User: What chemical problem does this site on coenzyme PQQ synthesis protein D (PqqD) from Methanobacterium pose for a 90-residue minibinder?

Target: MNKIYDISSLVVADDVVSCNLDDEVAILNTQSGIYYGLDPIGAKIWNSLQKPCSISDLIELILEEYDVEEERFKTDLLDLVNDLKEKGLVKVNVSN

Starting binder: MLSRKEIIELLKKEGLIKSPEELNAIIREADENGEEKDITVILLKEEIDGEVVYRSIYIDENGEIEESYLTKEEVKEIFKKYEKILKKLQ

The predicted pose of the binder on its target:
């Protein structure tokens, strides 16, 4: 399995509508019709992905702001990112 | 059909926003046939009498504008409505 966390970035996909609702986010993929809701930590990650952002940057951002177990968060973050990619909400941005 | 830029210009002209940064989401409403005739614009949250609300600006196909104030849950229901419509068209 290739790990590209430090040399590539993630960004929200095209054709996605999102709306900030207090500390949460509601998301709709307008091509597939998939709805996705994000809790406060997920919403912070989502808003950071409005611009290309690496996994390492996301880990650093959340660990600085939230009192979470680092290894548990890394696992949860990778699961979230994979889920968002599978649902067409986030894409890999391979550029410098 | 109005572009994002045309929507912003219309809302400014009507005195409903001062700048594009006030926009939270633009939802192009599809009917049961998939035709996008109406637009809902959700603005950033406001606090009115201690309650968090979102101004919702509805623009129909004739250009008529209605403004309402929605709760977080009401905005989520709008998104879930379009999930159902879009999945039905699949």
């Amino acid at each position: 399995m290739n790990k590209i966390y430090d040399i590539s970035s993630l960004v929200v996909a095209d054709d996605v509508v999102s709306c900030n609702l207090d500390d949460e986010v509601a998301i709709l993929n307008t091509q597939s019709g998939i709805y996705y809701g994000l809790d406060p930590i997920g919403a912070k990650i989502w808003n950071s992905l409005q611009k290309p952002c690496s996994i390492s940057d996301l880990i650093e951002l959340i660990l600085e702001e939230y009192d979470v177990e680092e290894e548990r968060f890394k696992t949860d973050l990778l699961d979230l990112v994979n889920d968002l990619k599978e649902k067409g909400l986030v894409k890999v941005n391979v550029s410098n | 059909m109005l572009s994002r830029k045309e929507i912003i210009e219309l809302l400014k002209k009507e005195g409903l926003i001062k700048s594009p940064e006030e926009l939270n989401a633009i939802i192009r409403e599809a009917d049961e046939n998939g035709e996008e005739k109406d637009i809902t614009v959700i603005l950033l949250k406001e606090e009115i009498d201690g309650e968090v609300v979102y101004r919702s600006i509805y623009i129909d196909e004739n250009g008529e504008i209605e403004e309402s104030y929605l709760t977080k849950e009401e905005v989520k229901e709008i998104f879930k409505k379009y999930e159902k419509i879009l999945k039905k068209l699949q």

Reply: The site consists mostly of strands, with hydrophobic side chains beside acidic ones and exposed backbone. A binder must cover the greasy surface while satisfying its polar neighbours. All structures and binding effects here are computed predictions, not measurements.

User: Take the best binder at each step as the parent sequence. Would F79V+K80Y hurt its grip?

Reply: Yes, predicted binding weakens greatly. On the binder's second helix, Phe79 originally spans target Val17, Ser18, Cys19, Ala26, Ile27, Leu28 and Tyr35, while binder Lys80 rests against that tyrosine. The mutant cannot be placed reliably. Valine is probably too small for this patch, though either substitution could be responsible.

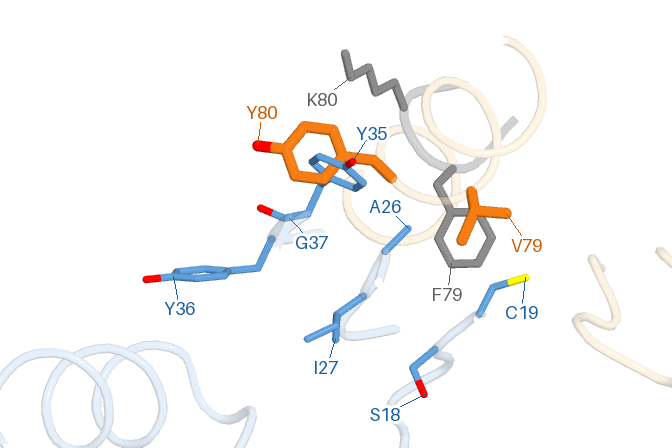
F79V+K80Y overlaid on the parent pose near target Cys19, Ala26 and Tyr35, with old side chains gray, new ones orange and target residues blue. Each close-up shows one of several predicted models, with close polar atoms joined by dashes; only those that persist from model to model count as bonds in the text.

User: Assume L86H is introduced. Is binding predicted to drop?

Reply: No, it's predicted to stay level, so leucine stays. Binder Leu86 touches target Leu28, Thr30 and Gly33; histidine keeps Gly33 and hydrogen-bonds to the Thr30 backbone. Among other shifts, binder Tyr82 picks up target Leu28 and binder Gln90 loses a backbone bond, so gains may offset losses.

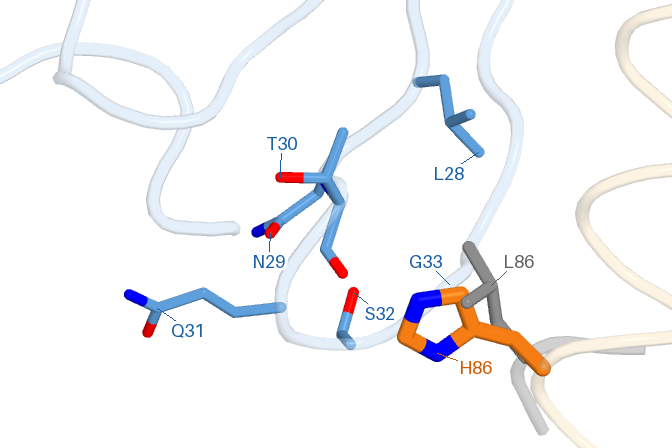
L86H beside target Leu28, Thr30 and Gly33.

User: Does the binder bind better with K76A+E83M?

Reply: No, it's predicted to bind worse, in a different pose. Binder Lys76 touches target Leu21 and pairs with Glu24, whereas alanine only grazes target Val17 and Ser18. Binder Met83 trades glutamate's bond to the target Tyr35 backbone for packing across Cys19, Leu21, Ala26 and Tyr35. Losing these polar anchors may let the binder slide.

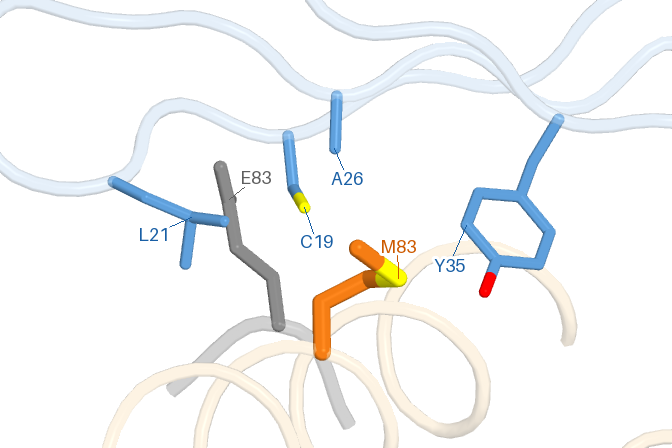
E83M near target Cys19, Leu21, Ala26 and Tyr35, with the old binder overlaid on the new pose.

User: Would you keep I42W+K45H or drop it?

Reply: Drop it; predicted binding suffers badly. Binder Ile42, on the second strand, meets target Cys19, and binder Lys45 reaches from a loop to target Asp22. No convincing complex remains. Tryptophan may crowd the cysteine, and mostly neutral histidine is a poor replacement in a salt bridge.

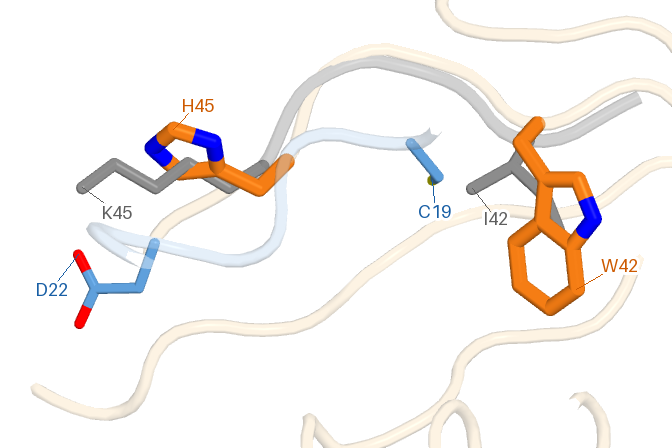
I42W+K45H overlaid on the parent pose near target Cys19 and Asp22.

User: Would D38Y+E51K hurt the binder's grip?

Reply: No, it's predicted to improve it, and this mutant becomes the parent sequence. Neither strand position touches the target consistently, before or after, so contacts don't explain the gain. A less negative binder might suit this acidic target.

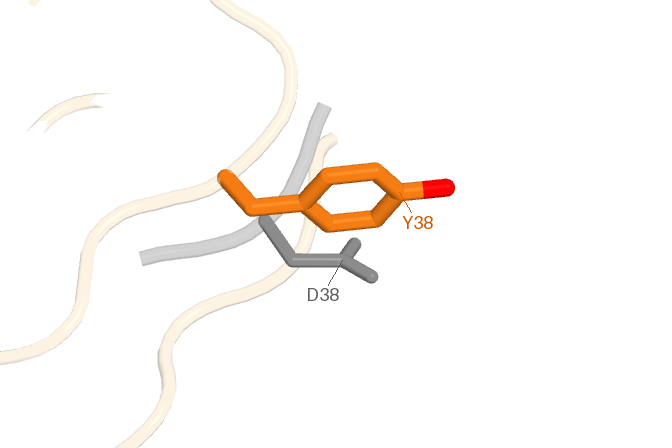
D38Y, with no target residue close enough to draw.

User: Suppose K45D is introduced. Is binding predicted to drop?

Reply: Yes, it's predicted to drop. Binder Lys45 loses its salt bridge to target Asp22, and aspartate finds no lasting partner, plausibly because like charges repel. Binder Lys87 also loses touch with target Gly33.

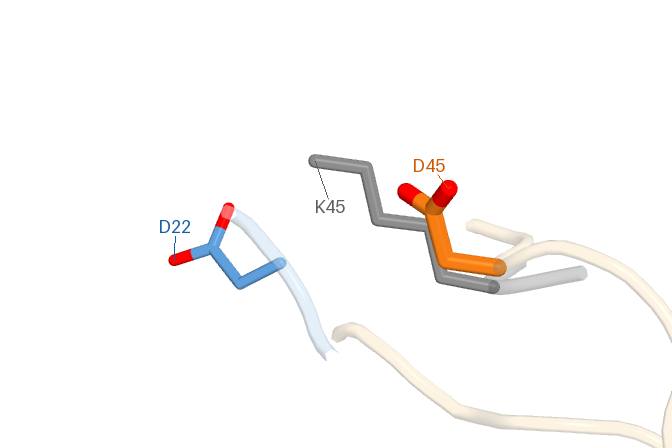
K45D beside target Asp22.

User: Is binding better with Y54L?

Reply: No, it's modelled as far worse. Binder Tyr54, on the fourth strand, lies against target Leu21 and hydrogen-bonds to the Asp22 backbone. With leucine, no dependable pose emerges. Hydrophobicity alone seems insufficient without the ring's reach or its hydroxyl.

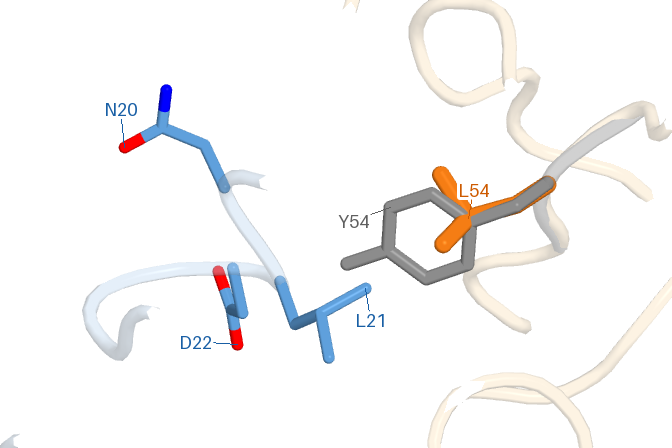
Y54L overlaid on the parent pose near target Asn20, Leu21 and Asp22.

User: Would you keep A25M+K87H?

Reply: Drop it; computed binding falls sharply. Binder Ala25, on the first strand, sits against target Cys19, and binder Lys87 against target Gly33. The mutant's placement is uncertain. Methionine may overfill alanine's space, but histidine could contribute too.

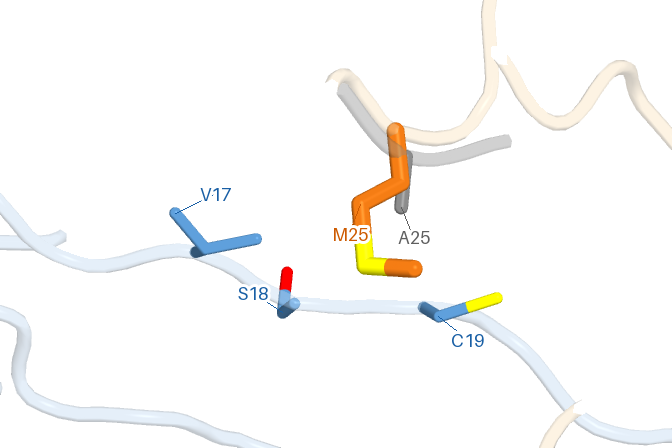
A25M beside target Val17, Ser18 and Cys19.

User: Would E83S loosen the binder's hold?

Reply: No, it's predicted to tighten it, and the substitution joins the parent sequence. Binder Glu83 lies against target Tyr35 and bonds to its backbone; serine bonds to the target Gly33 backbone instead. A short polar side chain may fit more comfortably here, even though binder Phe79 loses contact with target Ile27.

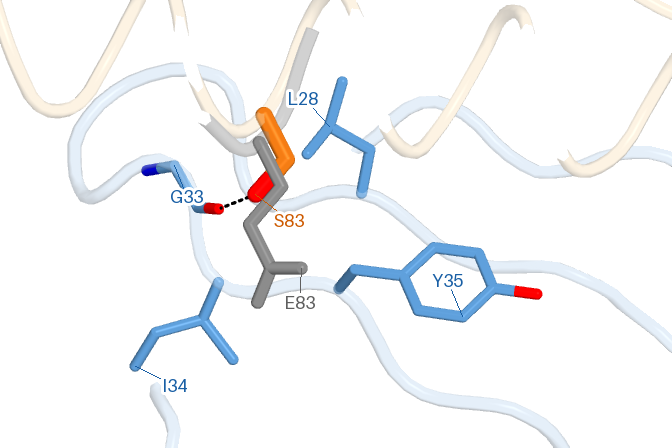
E83S beside target Leu28, Gly33 and Tyr35.

User: Assume K76V+S83A is introduced. Does predicted binding drop?

Reply: Yes, it's predicted to drop steeply, leaving no trustworthy pose. Valine cannot reproduce binder Lys76's salt bridge to target Glu24, and alanine lacks serine's hydroxyl for bonding to target Gly33. Either loss could matter.

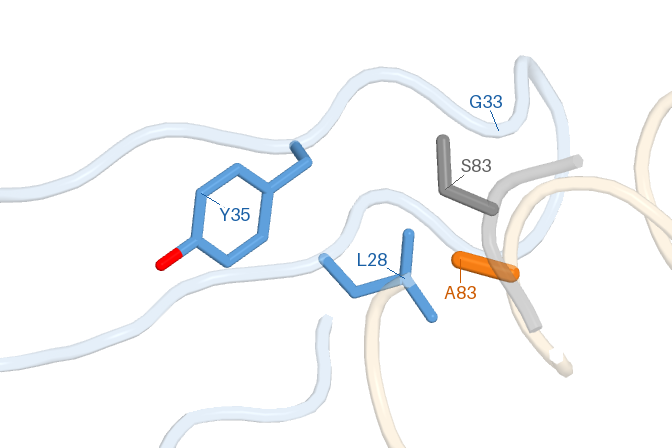
S83A overlaid on the parent pose near target Leu28, Gly33 and Tyr35.

User: Does the binder do better with K76N+S83Q?

Reply: No, predicted binding is far worse, and the docking is unresolved. Both replacements are polar, but asparagine offers target Glu24 no charge, and glutamine may be too long for serine's bond to target Gly33. Their effects can't be separated.

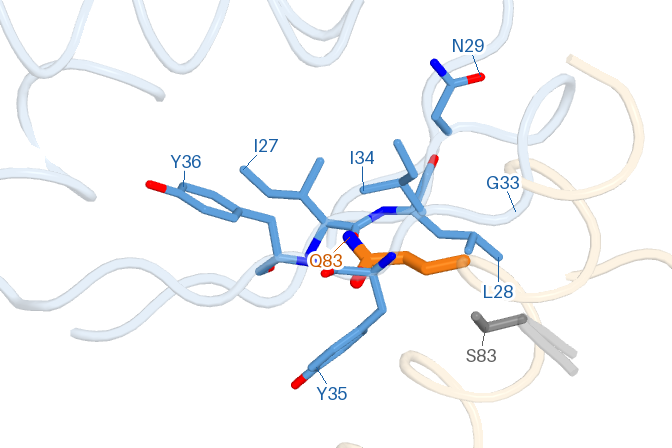
S83Q overlaid on the parent pose near target Leu28, Gly33 and Tyr35.

User: Would you keep L23I or drop it?

Reply: Either way; predicted binding doesn't shift, so the parent sequence stands. Neither side chain at this binder loop position engages the target steadily. Elsewhere, binder Phe79 regains target Ile27, while binder Tyr82 and Gln90 let go of target Leu28 and Gln31, respectively.

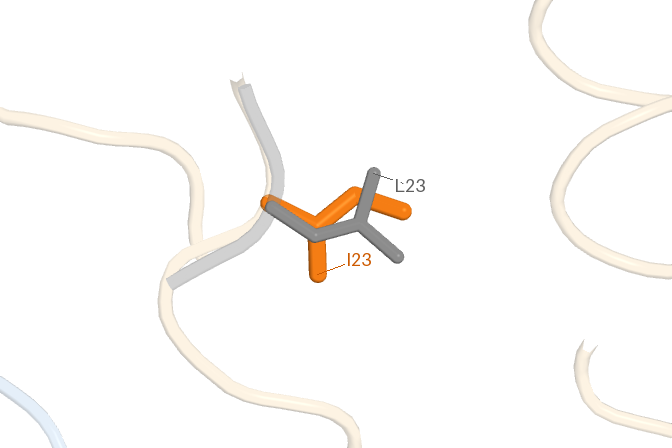
L23I, with no target residue close enough to draw.

User: Would V75A+S83P hurt the binder's grip?

Reply: Yes, it's expected to weaken severely, with no clear binding arrangement. Binder Val75 helps cover target Leu21, which alanine would do less well. Proline removes the hydroxyl available to target Gly33 and may also distort the binder's second helix.

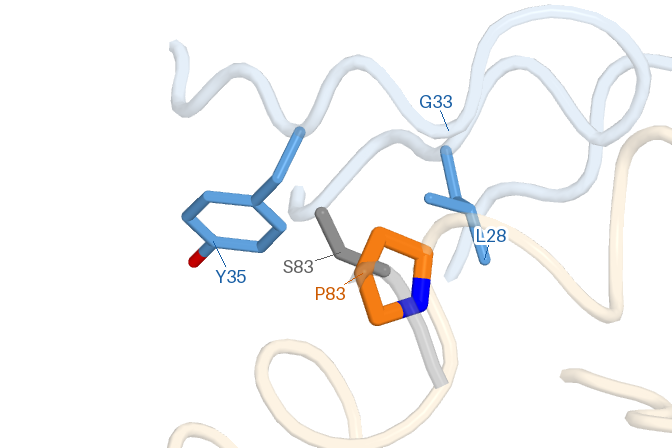
S83P overlaid on the parent pose near target Leu28, Gly33 and Tyr35.

User: With N24I, is binding predicted to fall?

Reply: Yes, it's predicted to fall a long way. Binder Asn24, on the first strand, nestles against target Cys19 and Asn20 and bonds to the latter's backbone. The mutant has no reliable placement, perhaps because isoleucine's branched, nonpolar side chain cannot supply that bond.

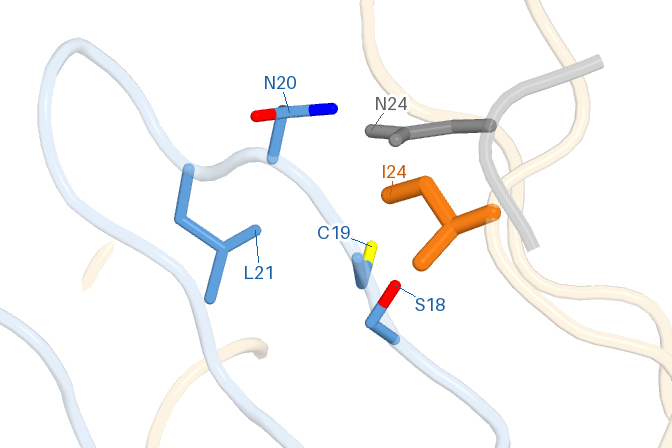
N24I overlaid on the parent pose near target Cys19 and Asn20.

User: Does the binder bind better with L44V+K84E?

Reply: Yes, it's predicted to bind better, and both substitutions enter the parent sequence. Binder position 44 lies in a loop and 84 on the second helix. Neither has a persistent target contact in either version, so the contacts leave this gain unexplained.

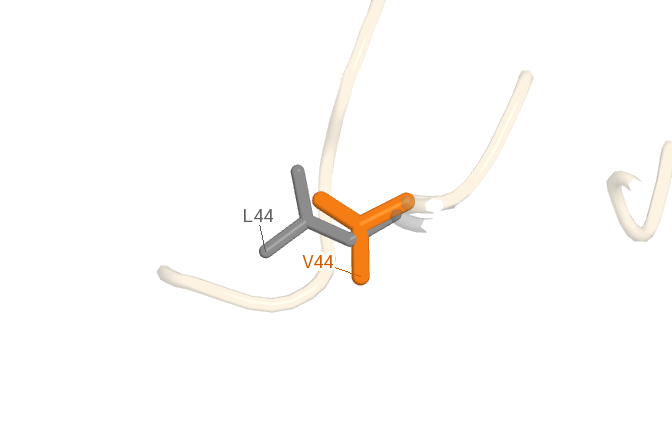
L44V, with no target residue close enough to draw.

User: Would you keep or drop N24S+F79I?

Reply: Drop it; modelled binding suffers greatly, and no credible pose remains. Serine may not reach the target Asn20 backbone as asparagine does, and isoleucine lacks phenylalanine's broad face for the patch around target Ala26 and Tyr35. Neither can be blamed alone.

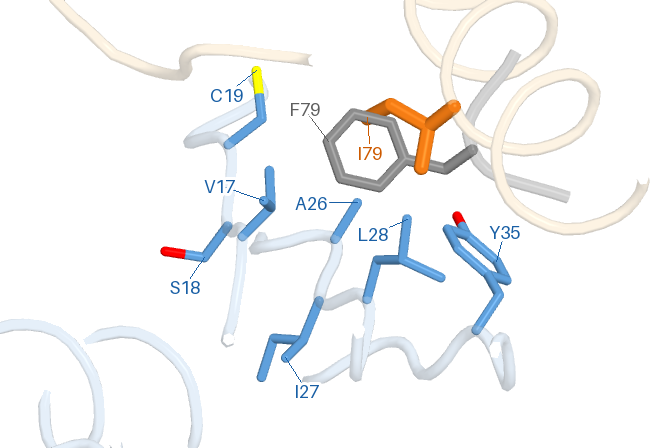
F79I beside target Cys19, Ala26, Leu28 and Tyr35.

User: Would Y58F+I78L weaken the grip?

Reply: No, predicted binding holds steady, and the parent sequence is unchanged. These conservative substitutions, on the binder's fourth strand and second helix, involve no regular target contact before or after, which may explain the tolerance.

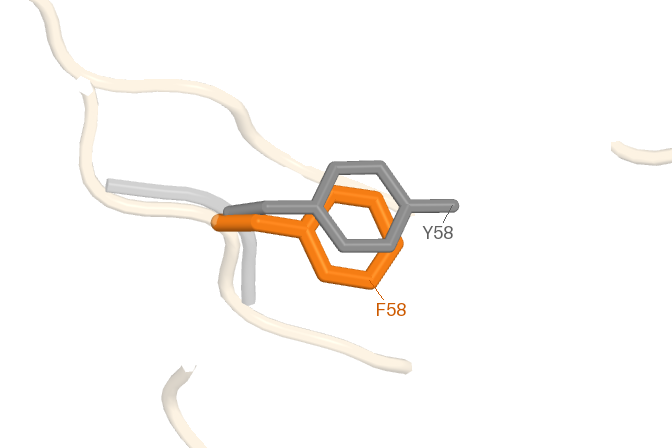
Y58F, with no target residue close enough to draw.

User: Which design is best overall?

Reply: The one carrying D38Y+L44V+E51K+E83S+K84E, which is predicted to bind far better than the start, with a confidently modelled interface. Of its changed residues, only Ser83 touches the target steadily.

Final binder: MLSRKEIIELLKKEGLIKSPEELNAIIREADENGEEKYITVILVKEEIDGKVVYRSIYIDENGEIEESYLTKEEVKEIFKKYSEILKKLQ

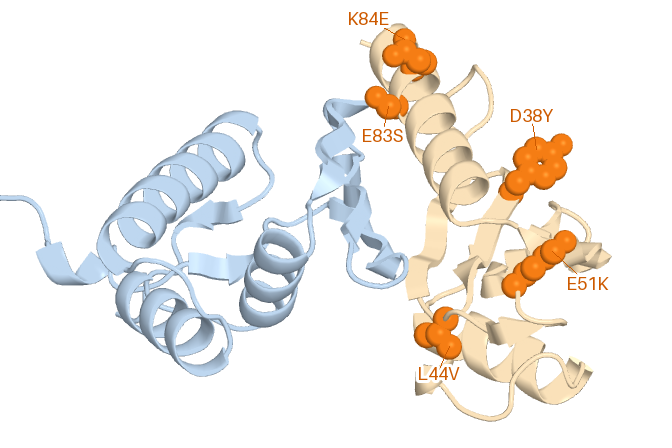
The final complex, with the target pale blue, the binder pale orange and side chains that differ from the start as orange spheres.

User: What does this target want from a binder?

Reply: The predictions favor a hydrophobic centre with well-placed polar groups around it. Binder Phe79 spreads an aromatic ring across the target's strands, binder Ala25 and Ile42 fit against target Cys19, and binder Tyr54 and Val75 cover target Leu21. Binder Asn24, Tyr54 and the small Ser83 hydrogen-bond to the target backbone at Asn20, Asp22 and Gly33, respectively. Positive charge at binder position 45 meets target Asp22, while binder Lys72 and Lys76 meet target Glu24.

Single substitutions support the choices at binder positions 24, 45, 54 and 83, and show that 86 accepts leucine or histidine; the rest relies on paired changes or contacts alone. The predictions argue against making the backbone-bonding residues nonpolar or facing target Asp22 with an acid. More tentatively, they disfavor shrinking binder Phe79 or Val75, enlarging Ala25 or Ile42, neutralizing Lys76, or putting proline in the second helix.